Substitutions in a minibinder against a Hoeflea olei surface antigen domain

The target was a surface antigen domain-containing protein from Hoeflea olei.

Target sequence: MSALTIDDSTTGAITPLSADSEIQSDSTVIRDLVGALGQAGMAEPQPWSNTLTGSAGVIGGVTAVADGARACRQFRTTRHSYDGVGMFEGRVCQRPDGGWDLLNFDRIGA

Starting binder: SEELLKKWRNFLEYVKRLEKEGKIDKEEIERQFEELWEELQEEVSKEDSKEEKRELFRKFAELIPRVEFILASQ

In silico complex, binder last:
Amino acid sequence: MSALTIDDSTTGAITPLSADSEIQSDSTVIRDLVGALGQAGMAEPQPWSNTLTGSAGVIGGVTAVADGARACRQFRTTRHSYDGVGMFEGRVCQRPDGGWDLLNFDRIGA
Amino acid sequence: SEELLKKWRNFLEYVKRLEKEGKIDKEEIERQFEELWEELQEEVSKEDSKEEKRELFRKFAELIPRVEFILASQ
Repeated sequence: MSALTIDDSTTGAITPLSADSEIQSDSTVIRDLVGALGQAGMAEPQPWSNTLTGSAGVIGGVTAVADGARACRQFRTTRHSYDGVGMFEGRVCQRPDGGWDLLNFDRIGA
Repeated sequence: SEELLKKWRNFLEYVKRLEKEGKIDKEEIERQFEELWEELQEEVSKEDSKEEKRELFRKFAELIPRVEFILASQ
């Protein structure tokens, strides 16, 4: 019970993502990129773009974090879009099937 | 906007050259980045709809993170 490993809803994951569907779409691109990084890639900045939204940015500061038995990664990224620029942070955690869940994607600062 | 796109492309090439030569002044390049970013936001603000704003911005979306990536690597 103590390490409720796959229940995405019981830790920071229940915090709603932004209601902006474009930010949600970008978060999916970012989730997949962060999940696919190898060890060397986690140490380096990673550019991304989303052709659906026109948004783009650079992921940096990806660190491995354990959440019980789950492999998780904490990250930060810039997000440039037609309506401005922001810095976001989030966490992705690996599912047993090898996919990745995005637990949160929150604007930092301002 | 074709003129601004050319400015962004030239800026990326300029920053790449400075990176190769080991001559990046991060604060100066950030200032120039911000100036071009503000020009882009001004052009985007003139479009009438969200879709038109997105379409205009999309032309720049690959260039912006390339410069940012170089700066983040310094």

All structures and binding changes here were computed by a model, and none was measured.

The first substitution, p.Phe69His, replaced a ring in binder helix 3 that lay against target Pro45 and Pro47. The variant was a keeper, predicted to bind better, and became the baseline. Histidine still touched both prolines and added a hydrogen bond to the Pro45 backbone, which probably explained the gain.

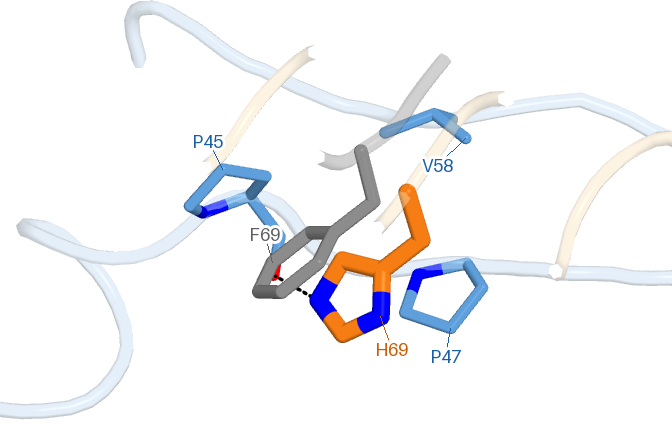
The p.Phe69His site by target Pro45, Pro47 and Val58, with the old side chain gray, the new one orange and target residues blue. Throughout, dashed lines are the polar contacts of just the one model drawn; the description keeps to bonds found in a majority of the models.

In helix 2, p.Phe33Trp enlarged a residue that only grazed target His80. Predicted binding deteriorated sharply. Tryptophan found no lasting contact, and binder Glu68 lost target Val58 and its hydrogen bond to Thr78. The larger ring may have disturbed how the helices sat.

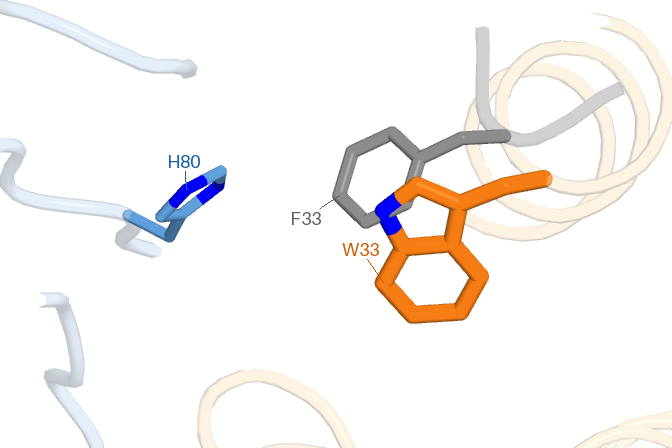
The p.Phe33Trp site near target His80.

Next came p.Phe33Leu, p.Lys50Phe and p.Ala72Gly together, at residues that had met target His80, Tyr82 and Pro45, respectively. The combination greatly hurt predicted binding. The model could not place the binder reliably, so the contacts offered no explanation.

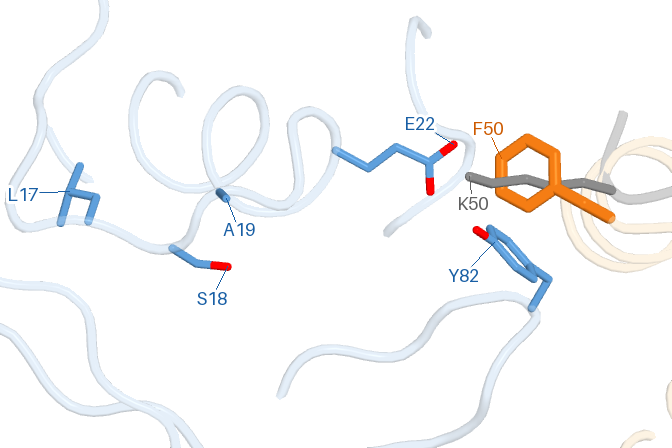
The p.Lys50Phe site with target Leu17, Ser18, Ala19, Glu22 and Tyr82.

Another variant combined p.Arg54Ile, p.Glu68Tyr and p.Ala72Ile. Arg54 had formed a salt bridge with target Glu22, Glu68 had hydrogen-bonded to target Thr78 and His80, and Ala72 had touched target Pro45. Modelled binding was much reduced. The new side chains still touched the target but made none of those polar interactions, although binder Lys50 picked up Glu22. Losing the Glu68 bonds was a plausible cause, but was not isolated.

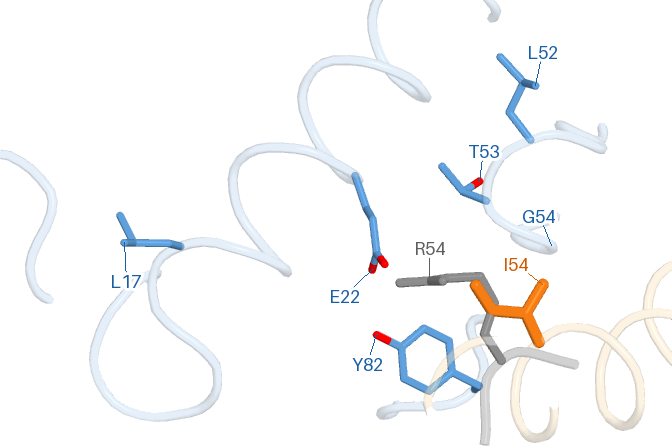
The p.Arg54Ile site with target Glu22, Thr53 and Tyr82.

The substitution p.Phe57Tyr added a hydroxyl to a ring nestled among target Gly54, His80, Ser81 and Tyr82. It came out far behind the baseline in the prediction. Tyrosine lost Gly54 and gained no hydrogen bond, suggesting that the site had little room for a longer side chain.

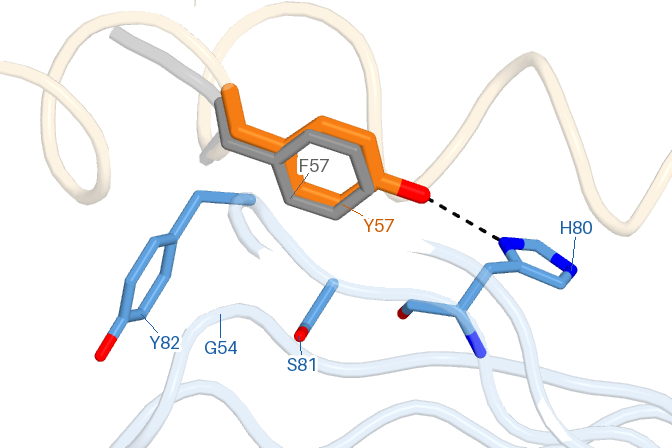
The p.Phe57Tyr site among target Gly54, His80, Ser81 and Tyr82.

Then p.Trp37Asn, p.Ile64Ser and p.Ser73Leu were applied together. Trp37 had covered target His80, Gly84 and Val85, Ile64 had also touched His80, and Ser73 had brushed target Pro45. This variant was dropped, with weaker predicted binding. Leu73 settled against Pro45 and binder Gln41 bonded to the target's Ser81 backbone, but Asn37 and Ser64 largely let go of His80. Removing nonpolar cover there may have outweighed the gains.

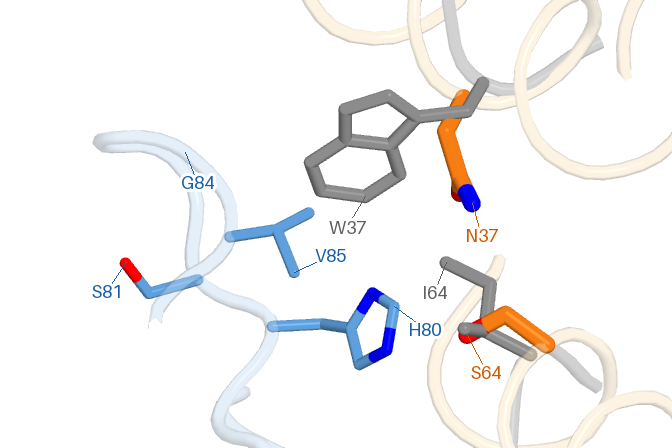
The p.Trp37Asn and p.Ile64Ser sites with target His80, Ser81, Gly84 and Val85.

The set p.Trp37Phe, p.Phe57Leu and p.Glu68Tyr changed residues that all met target His80. Computed binding deteriorated greatly. Phe37 kept that contact, but Leu57 and Tyr68 did not, and the hydrogen bonds from binder positions 68 and 69 vanished. A weakened hold around His80 was a likely cause, though no single substitution could be blamed.

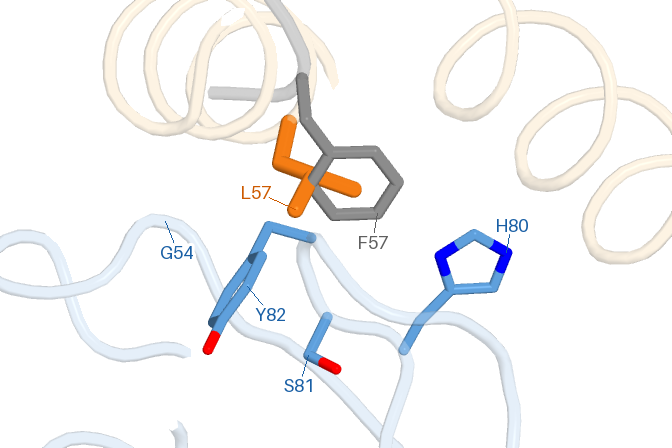
The p.Phe57Leu site among target Gly54, His80, Ser81 and Tyr82.

Consider p.Trp37Leu alone, which shrank the side chain spanning target His80, Gly84 and Val85. It helped predicted binding greatly and was carried into the baseline. Leucine touched only His80, but binder Gln41 now bonded to the target's Ser81 backbone, and binder Glu68 added close contact with His80. A smaller side chain that stayed hydrophobic probably let its neighbors seat better.

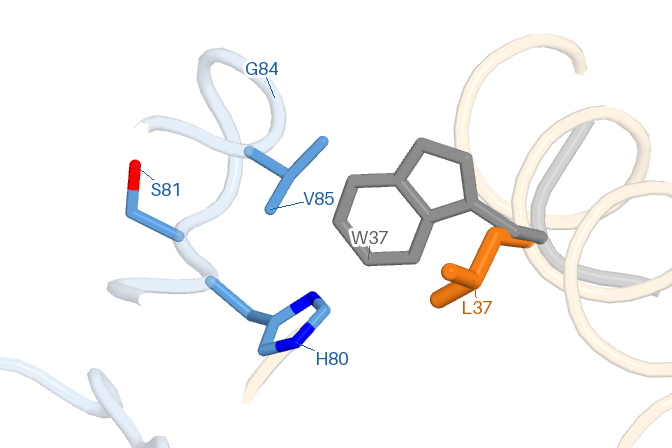
The p.Trp37Leu site with target His80, Ser81, Gly84 and Val85.

On its own, p.Arg54Ile replaced the arginine that paired with target Glu22 and leaned on Thr53 and Tyr82. Modelled binding was essentially unchanged, and the baseline stood. Isoleucine kept only Tyr82, while binder Lys50 again took over the salt bridge, perhaps making up for the loss.

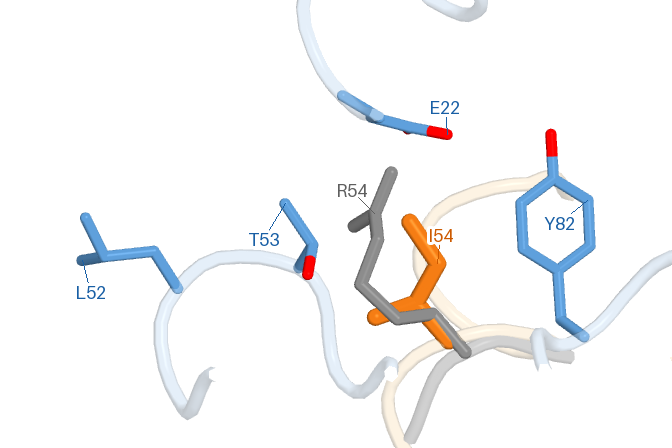
The p.Arg54Ile site with target Glu22, Leu52, Thr53 and Tyr82.

A further variant joined p.Phe33Met, p.Arg54Glu and p.Glu68Leu, altering the light touch on target His80, the salt bridge to Glu22 and the hydrogen bonds to Thr78 and His80. The prediction put it far behind the baseline. No trustworthy binding arrangement emerged, so any reason was conjecture. Glu54 might have repelled target Glu22, and a leucine side chain could not supply hydrogen bonds.

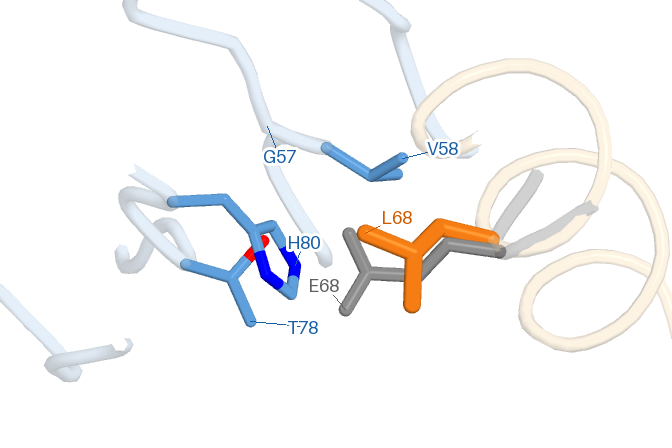
The p.Glu68Leu site, overlaid on the earlier design's pose, with target Gly57, Val58, Thr78 and His80.

With p.Arg58Ala, the binder gave up a side chain that bonded to the backbone of target Thr51 and Leu52 and touched Gly54. The variant showed no predicted gain or loss and was not kept. Alanine merely skimmed Gly54, so those bonds apparently contributed little overall.

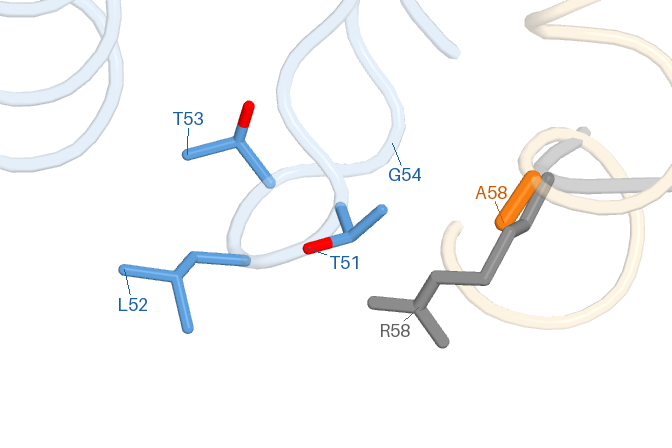
The p.Arg58Ala site beside target Thr51, Leu52, Thr53 and Gly54.

The substitution p.Glu68Gln neutralized the residue that lay on target Val58, Thr78 and His80 and bonded to the latter two. Predicted binding deteriorated sharply. Glutamine kept the hydrogen bonds and lost only the close packing with His80. So small a structural change suggested that the negative charge itself mattered, perhaps by strengthening those bonds.

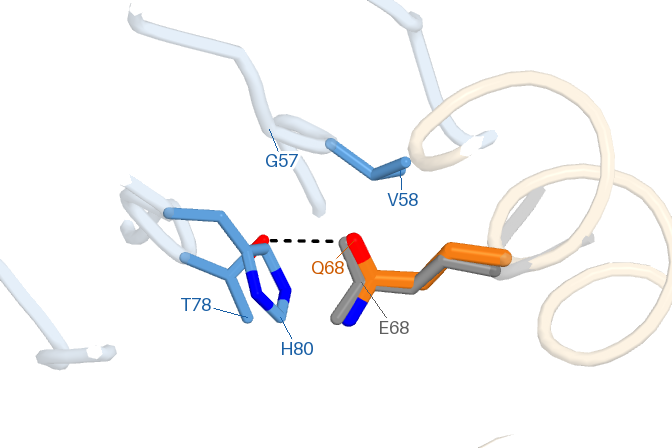
The p.Glu68Gln site with target Gly57, Val58, Thr78 and His80.

Next were p.Lys53Trp, p.Arg58Gln and p.Pro65Ser, whose original residues had met target Tyr82, the Thr51 loop and Ala56, respectively. Together they badly hurt modelled binding. The binder shifted: Trp53 landed on target Ala56, Ser65 moved to target Pro45, Gln58 had no stable partner, and binder Val44 left Tyr82. The displacement probably caused the loss, but could not be traced to one substitution.

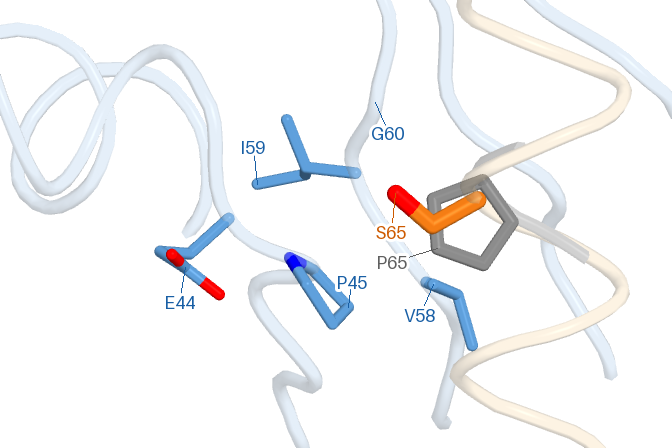
The p.Pro65Ser site, with the old binder overlaid on the new pose, near target Glu44, Pro45, Val58, Ile59 and Gly60.

Then p.Arg58Pro revisited the helix 3 arginine that bonded to the target's backbone at Thr51 and Leu52. Predicted binding was greatly reduced. Proline touched only target Gly54, and neighboring contacts rearranged. Because alanine had lost the same bonds harmlessly, the likelier cause was strain in the helix, where proline cannot donate a backbone hydrogen bond.

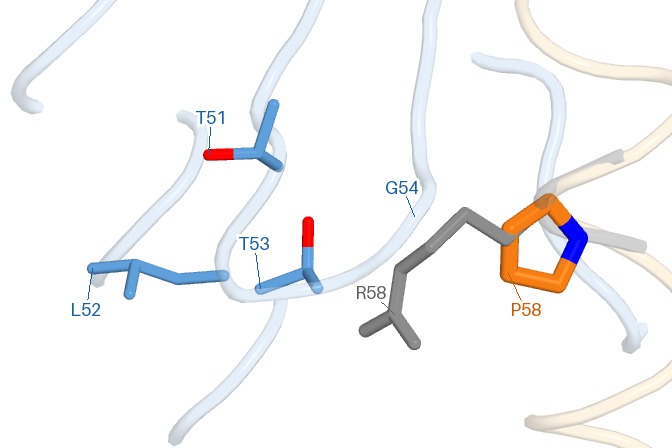
The p.Arg58Pro site beside target Thr51, Leu52, Thr53 and Gly54.

Another variant combined p.Phe57His, p.Ala61Ile and p.Ser73Lys. Phe57 had rested on target His80, Ser81 and Tyr82, Ala61 had touched Gly54, and Ser73 had scarcely reached Pro45. It came out ahead in the prediction and became the baseline. His57 preserved the ring's contacts and bonded to the backbone of target Gly54 and Ser81. Ile61 spread across target Ser49, Thr51, Gly54, Ser55 and Ala56, while Lys73 lay against Pro45. A compact polar ring and fuller packing could both have helped, but their contributions were not separated.

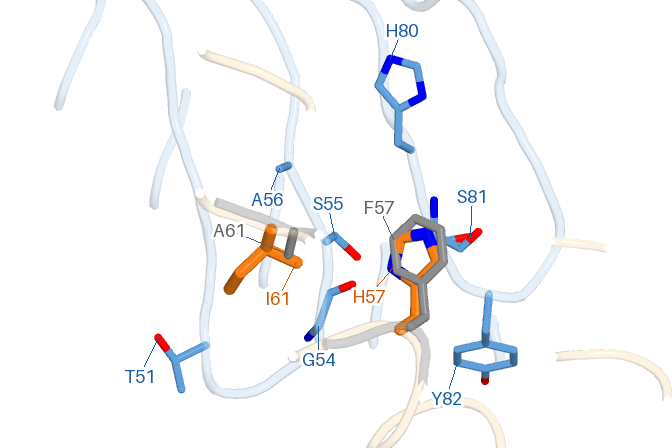
The p.Phe57His and p.Ala61Ile sites with target Thr51, Gly54, Ser55, Ala56, His80, Ser81 and Tyr82.

The substitution p.Glu62Lys reversed the charge of a residue hydrogen-bonded to target Ser49. The variant brought neither gain nor loss in predicted binding and was set aside. Lysine also bonded to Ser49, probably because a serine hydroxyl can both donate and accept.

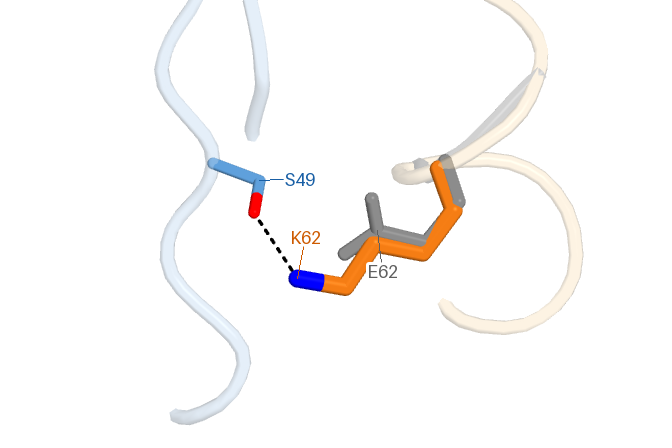
The p.Glu62Lys site beside target Ser49.

The best design carried p.Trp37Leu, p.Phe57His, p.Ala61Ile, p.Phe69His and p.Ser73Lys. It was predicted to bind far better than the starting binder, with a confidently modelled interface.

Final binder: SEELLKKWRNFLEYVKRLEKEGKIDKEEIERQFEELLEELQEEVSKEDSKEEKRELHRKFIELIPRVEHILAKQ

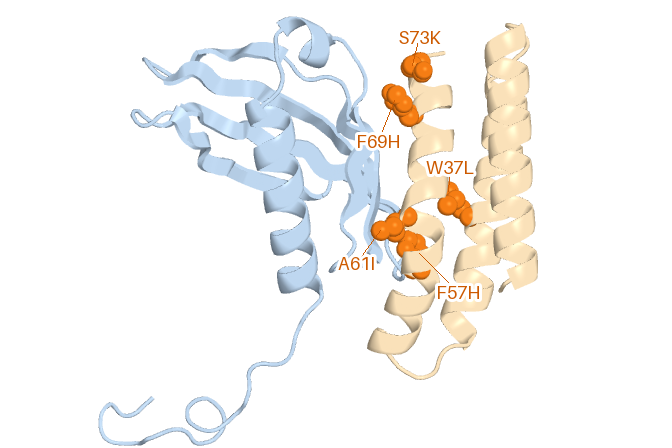
The final complex, with the target pale blue, the binder pale orange and side chains that differ from the start as orange spheres.

The predictions favored a binder centered on target His80, with Glu68 bonding to it and to Thr78, and with nonpolar cover from Phe33, Leu37 and Ile64. At binder position 37, leucine did much better than tryptophan. Histidines at binder positions 57 and 69 combined ring packing with bonds to the target's backbone, and Ile61 filled the surface along the target's Ser49 to Ala56 segment, although His57 and Ile61 were supported only as part of a group. Binder Val44, Lys50, Lys53 and Arg54 surrounded target Tyr82, and a positive side chain stayed available for target Glu22.

Binder positions 54, 58 and 62 tolerated isoleucine, alanine and lysine, respectively. The predictions argued against larger rings at 33 and 57, proline at 58, and giving up the glutamate at 68, even for glutamine.